# Nanobody substitutions against a Coprobacillus MPN domain

The target was an MPN domain-containing protein from Coprobacillus cateniformis.

Target sequence: MNKLDRIKEFLINDIHLSKEAEEVVLLIGLDTQLNMTGFFEVSRGSIEESLCVPRDVFKRLLLANASAFVIAHNHPSENPEPSLEDINNARALREASEIMGIKMVDYLIAAGDNIISFKKENIF

Starting nanobody, numbered sequentially along the chain: QVQLVESGGGLVRTGGSLRLSCAASGSIYGLLPIKWYRQAPGLQREWIATIIFPTFPRYASSVEGRFTGSRENEETVYLYLNNLEPEDTAVYYCEVFNFNEGRYYWGQGTQVTVSS

Backbone model:
């Protein structure tokens, strides 16, 4: 099982992200070999009040000495479809990651029994 | 390697309380969830709680509202058992998943016995 699949299994089976009653944004810091260096909850609550800004992401990644990261959130509705705001946020984070030199490996949405990978879906 | 040690079990009367602890050492597992399971005599091991930092802990419905987990630091997690009933009698185990190794580790367990 590759490291990305392990991250997905972890989020579903150990964290139970898809079962959160609110929208929760989680951040996984990784080193160059994709080993976890940090695990953080970045926000919790409605998507408009809990927008994930680059500052909040990268301050945690720097403290964890991460060289890469995965970010994930759930849809409490169990609708896996990314919203336009989800897509725009993912692209803004990727742009910031290029400047910071800390690679965005993927952006994941957990909904029900499903995880949607923005990388796999070619959203960025 | 991760080493896990559960402690804090004992004999209590119905309605009593105990604090279990899981002390863990080794790699960076303190950033990962610690799960609690229990196994009553003759039954399968049952998941009861997941304690993670900094997100919300999770509980099985059979113990929700009575059991509370907390993380003291990167190496120690507590599980507070309140309003204990005889049905809570079991050996309690903590488990950690070491993400970087891709392996689960378990402690030896600590016995909780609840008398009438």
């Amino acid at each position: 099982m590759n490291k990305l699949d392990r991250i997905k299994e972890f989020l579903i089976n150990d964290i139970h992200l898809s079962k959160e009653a609110e929208e929760v944004v989680l951040l996984i810091g990784l080193d160059t070999q994709l080993n976890m260096t940090g695990f953080f909850e970045v926000s919790r609550g409605s998507i408009e009040e809990s927008l994930c800004v680059p500052r909040d992401v990268f301050k945690r990644l720097l403290l964890a000495n991460a060289s890469a990261f995965v970010i994930a959130h759930n849809h409490p509705s169990e609708n896996p479809e990314p919203s336009l705001e989800d897509i725009n946020n993912a692209r803004a984070l990727r742009e910031a990651s290029e400047i910071m030199g800390i690679k965005m490996v993927d952006y994941l949405i957990a909904a029900g029994d499903n995880i949607i990978s923005f990388k796999k879906e070619n959203i960025f | 390697q991760v080493q896990l040690v559960e402690s804090g079990g004992g004999l209590v009367r119905t309605g009593g309380s105990l604090r279990l602890s899981c002390a863990a050492s080794g790699s960076i597992y303190g950033l990962l969830p610690i799960k609690w399971y229990r196994q009553a005599p003759g039954l399968q091991r049952e998941w009861i709680a997941t304690i993670i930092f900094p997100t919300f802990p999770r509980y099985a419905s059979s113990v929700e509202g009575r059991f509370t987990g907390s993380r003291e630091n990167e190496e120690t997690v507590y599980l507070y058992l309140n309003n204990l009933e005889p049905e809570d009698t079991a050996v309690y185990y903590c488990e950690v998943f070491n993400f970087n190794e891709g392996r689960y580790y378990w402690g030896q367990g600590t016995q909780v016995t609840v008398s009438s």

All structures and outcomes below are model predictions, and none was tested experimentally.

## Y29->I + F99->V

Versus the starting design, this mutant was predicted to be the stronger binder. Position 29 in CDR1 made no steady contact as either residue. In CDR3, V99 kept the phenylalanine's backbone hydrogen bond to target R6 and its packing against R6, I7 and M36, and added F10. The smaller side chain may have fitted this largely hydrophobic patch better, although neither substitution was tried alone. The pair became the working design.

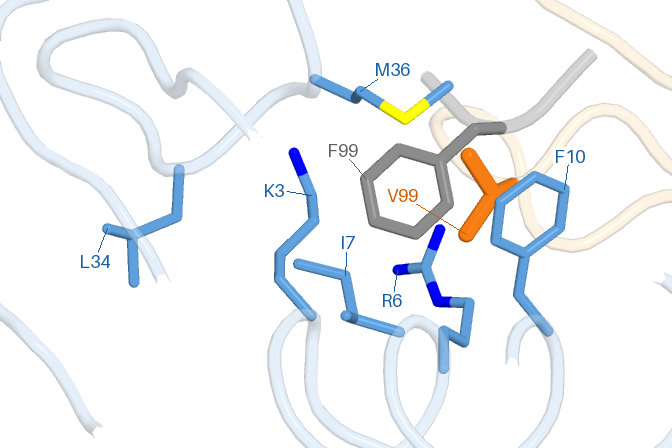
F99->V is shown with the old side chain in gray, the new one in orange, and target residues including R6, I7, F10 and M36 in blue. The close-ups each come from a single predicted structure, whose polar contacts are dashed; the text counts only contacts that most of the models share.

## L32->Q

Predicted binding was far looser than for the working design. L32 in CDR1 had rested against target F10, and with glutamine no reliable pose emerged. A polar amide was probably a poor replacement for leucine beside an aromatic ring. Leucine stayed.

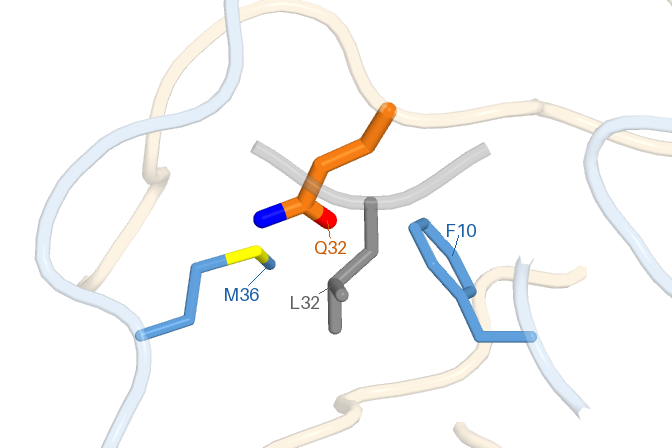
L32->Q is shown with target F10 and M36.

## N100->L

When it came to N100->L, modelled binding got much worse. This CDR3 asparagine had packed against target N35 and M36, hydrogen-bonding to the M36 backbone and, through its own backbone, to R6. The mutant could not be placed confidently and was dropped. Leucine is similar in size but has no polar side-chain atoms, which suggests that the amide mattered.

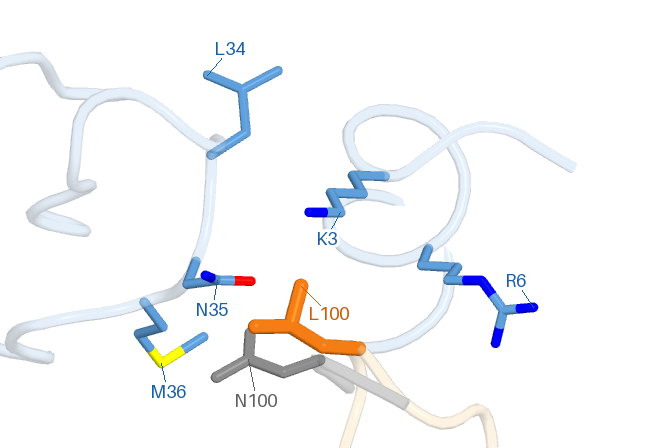
N100->L is shown with target R6, N35 and M36.

## L32->P + T50->L

Versus the working design, this mutant was probably the weaker binder. Binder L32 had contacted target F10, while T50 in CDR2 had hydrogen-bonded to target H16. Proline constrains the backbone and leucine lacks threonine's hydroxyl, so either could have been responsible. The pose was uncertain, and neither was kept.

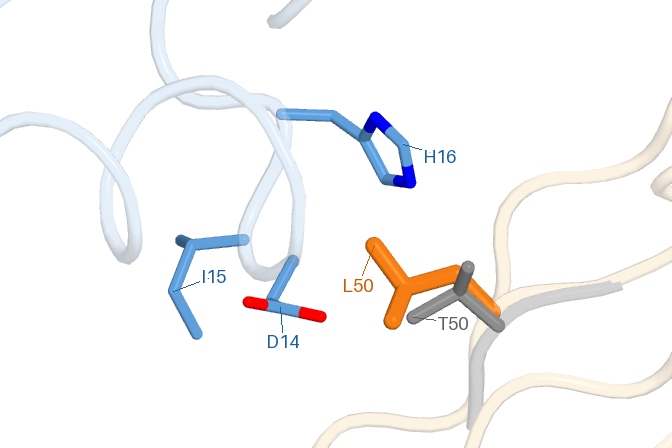
T50->L is shown near target D14, I15 and H16, with the mutant laid onto the earlier design's pose.

## P33->L + I52->T

The prediction was for much looser binding. P33 in CDR1 had sat against target F10, D14 and I15, and I52 in CDR2 had also touched I15. Enlarging the proline while making its partner smaller and more polar may have disrupted their shared packing. No dependable pose was found, and the pair was discarded.

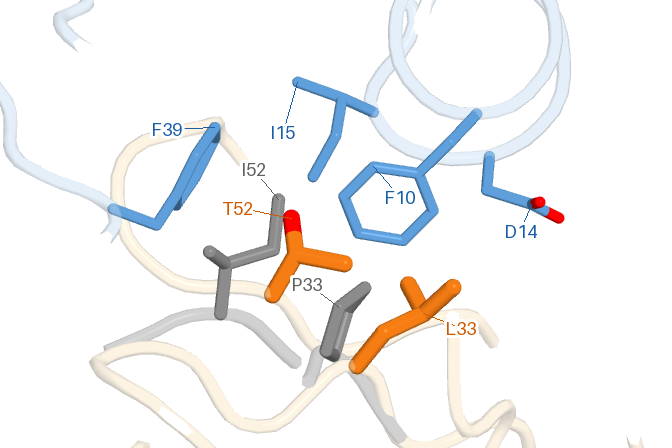
P33->L + I52->T is shown with target F10, D14, I15 and F39.

## P33->I + K35->R

With these substitutions, computed binding fell sharply. Binder P33 was again displaced from target F10, D14 and I15. K35, also in CDR1, had formed a salt bridge with target D14 and a hydrogen bond to the N13 backbone. Arginine preserves the charge but is bulkier, so shape may have been the problem at either position. The mutant had no convincing pose and was set aside.

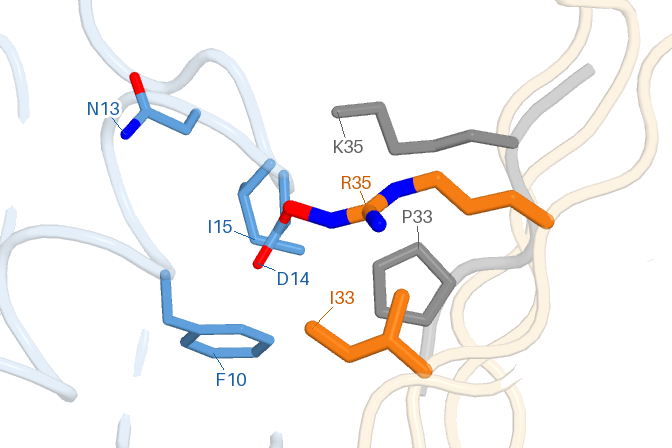
P33->I + K35->R is shown with target F10, N13, D14 and I15.

## F97->Q

Compared with the working design, F97->Q was predicted to bind far more weakly. The CDR3 ring had lain against target D14, and the glutamine mutant gave no trustworthy pose. A flexible amide presumably could not replace the ring's broad packing surface, so phenylalanine remained.

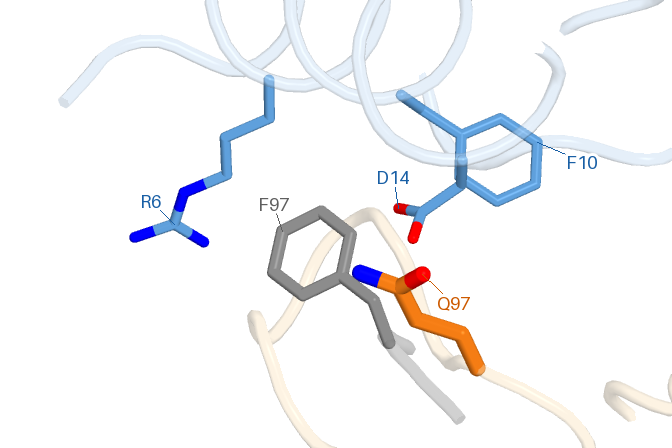
F97->Q is shown with target R6, F10 and D14.

## L31->S + V99->I

Binding was likely looser in the model. L31 in CDR1 had covered target M36, T37 and G38, and serine offers much less surface. Isoleucine added a carbon where binder V99 had met target R6, I7, F10 and M36. With both changed and the pose unresolved, the cause could not be assigned. Neither was carried forward.

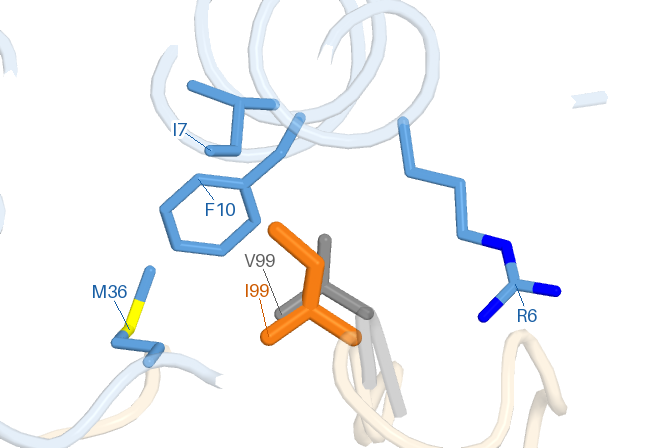
V99->I is shown with target R6, I7, F10 and M36.

## P57->L

Turning to P57->L, predicted binding improved. Neither residue at this CDR2 position touched the target steadily. However, binder F53 gained packing against target F39, F40 and E41, while binder L31 and P33 lost some contacts. Removing the proline may have let the loop settle against that target strand. L57 joined the working design.

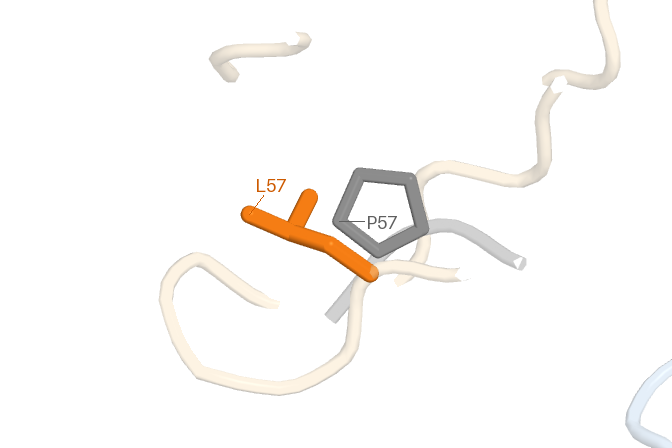
P57->L is shown, with no target residue close enough to be drawn.

## F97->T

Against the updated working design, this mutant was probably a much weaker binder. Binder F97 had by then spanned target R6, F10 and D14. Threonine, like glutamine, yielded no reliable pose and was rejected, strengthening the inference that this site needed a large nonpolar side chain.

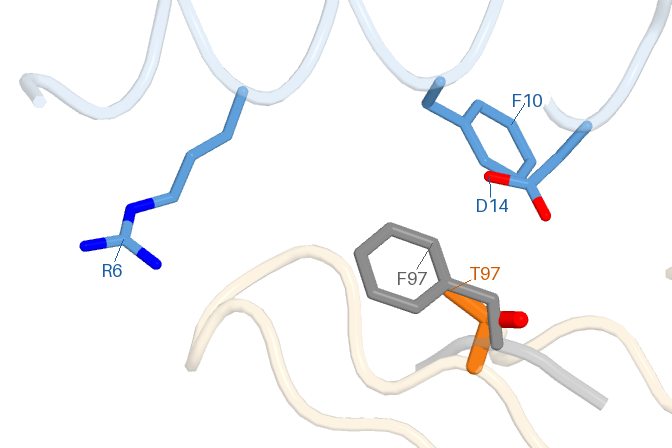
F97->T is shown with target R6, F10 and D14.

## E95->R

The model indicated tighter binding. E95 in CDR3 had placed a negative charge close to target D14, whereas R95 formed a salt bridge with it. Turning repulsion into attraction was the likely explanation, and this single substitution was carried forward.

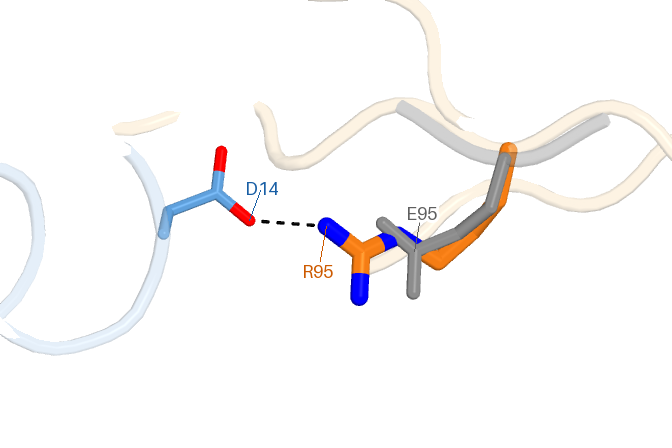
E95->R is shown with target D14.

## L31->Y

As for L31->Y, predicted binding stayed about where it was. Binder L31 had packed against target G38, while tyrosine only grazed F39. Binder I29 picked up target M36 and T37 as I28 and V99 each lost a contact, so the gains and losses may have cancelled. The working design kept leucine.

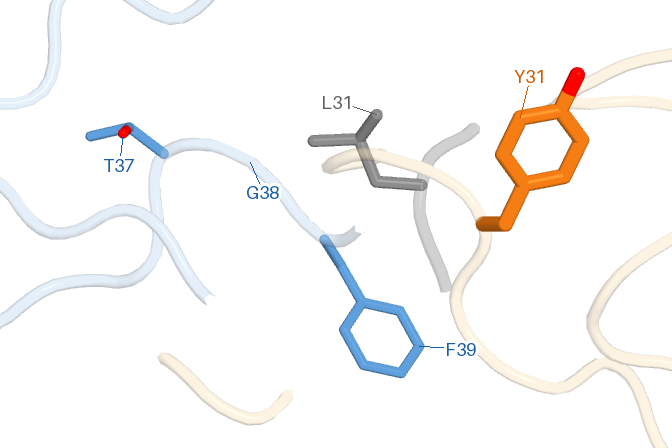
L31->Y is shown with target T37, G38 and F39.

## R58->N + G102->D

Versus the working design, this mutant was expected to be the weaker binder. R58 in CDR2 had formed a salt bridge with target E20 and hydrogen bonds to the I15 and H16 backbone, but the shorter, neutral asparagine hardly reached E20. In CDR3, D102 packed against target R6, which glycine had only brushed, yet binder V99 and N100 lost their backbone hydrogen bonds to R6. Either set of losses could explain the result, and the pair was dropped.

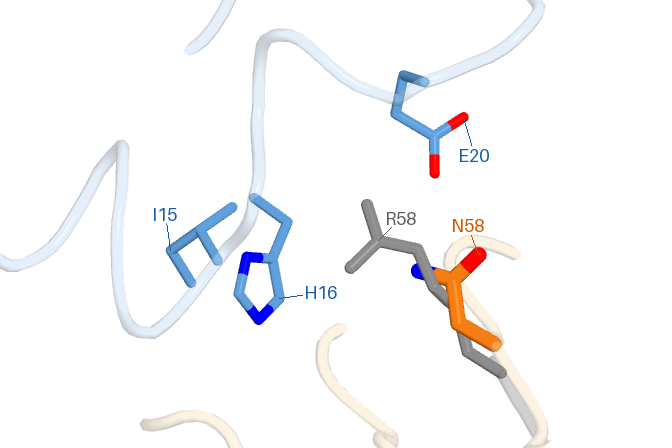
R58->N is shown with target I15, H16 and E20.

## F53->W + V99->N

Predicted binding was far tighter. In CDR2, F53 had packed along target F39, F40 and E41. W53 kept F40, reached R60 and made a backbone-to-backbone hydrogen bond with E41. Binder L31 gained a similar bond with target F39, plus packing against F40 and A64.

In CDR3, N99 gave up valine's packing on target R6 and F10, but retained I7, M36 and the backbone bond to R6. It also added hydrogen bonds to the L34 and M36 backbone, suggesting that a small amide suited the exposed backbone of this target loop. The two contributions were not separated, and both substitutions entered the working design.

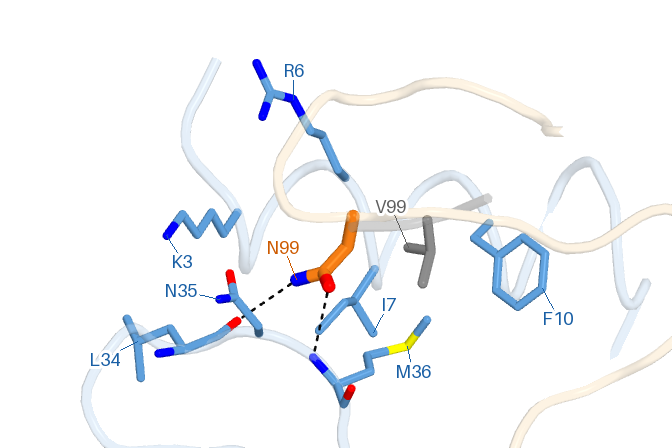
V99->N is shown with target R6, I7, F10, L34 and M36.

## K35->N + G102->R

Here, modelled binding got much worse. Binder K35 had held target D14 through a salt bridge, packing and a bond to its backbone, whereas asparagine made no steady contact. Binder R102, replacing a glycine that scarcely met target R6, packed against M1 and R6 and formed a salt bridge with E9. These gains perhaps could not offset the lost lysine, although the arginine may have had its own cost. Neither was retained.

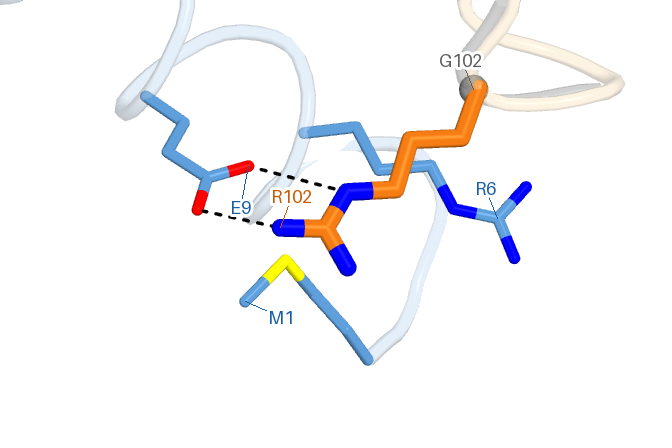
G102->R is shown with target M1, R6 and E9.

## T55->Y

Relative to the working design, T55->Y was probably a far weaker binder. T55 in CDR2 had hydrogen-bonded to target E41. Tyrosine also carries a hydroxyl, but at the end of a bulky ring that may not have fitted there. No confident pose was obtained, and threonine stayed.

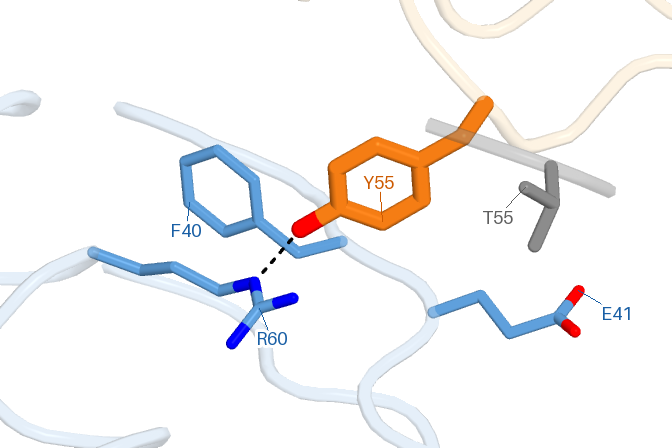
T55->Y is shown with target F40, E41 and R60.

## The resulting design

The best design carried Y29->I + F53->W + P57->L + E95->R + F99->N. It was predicted to bind far better than the starting nanobody, with a confidently modelled interface.

Final sequence: QVQLVESGGGLVRTGGSLRLSCAASGSIIGLLPIKWYRQAPGLQREWIATIIWPTFLRYASSVEGRFTGSRENEETVYLYLNNLEPEDTAVYYCRVFNNNEGRYYWGQGTQVTVSS

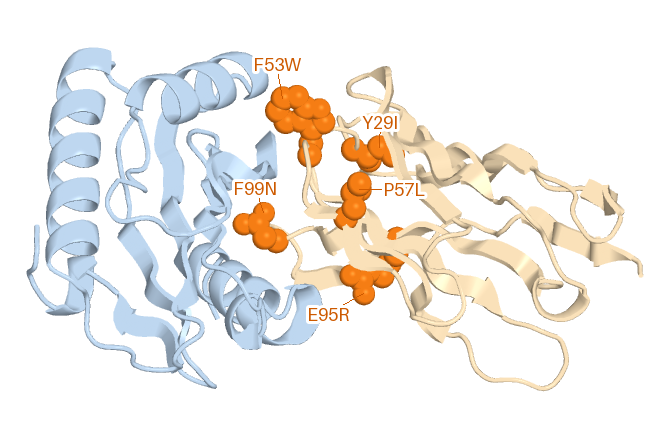
The whole final complex is shown with the target in pale blue, the binder in pale orange, and side chains that differ from the start as orange spheres.

## What this target wants from a binder

The predictions favored positive charge at target D14, supplied by binder K35 and R95, and retained binder R58 opposite target E20. They favored nonpolar packing by binder L32, P33, I52 and F97 across target F10, I15, M36 and F39.

Along the target strand from F39 to E41, the preferred design combined backbone hydrogen bonds from binder L31 and W53 with the short hydroxyl of T55, helped indirectly by leucine in place of proline at 57. Near target R6 and the loop from L34 to M36, it used the small amides of binder N99 and N100. Support for W53 and N99 came only as a pair.

The predictions argued against an acidic residue at binder position 95, polar replacements at 32 or 97, leucine at 100 and a bulky ring at 55. Changes at binder positions 33, 35, 50, 52, 58 and 102 also fared poorly, though only in combinations, so their individual roles remained less certain.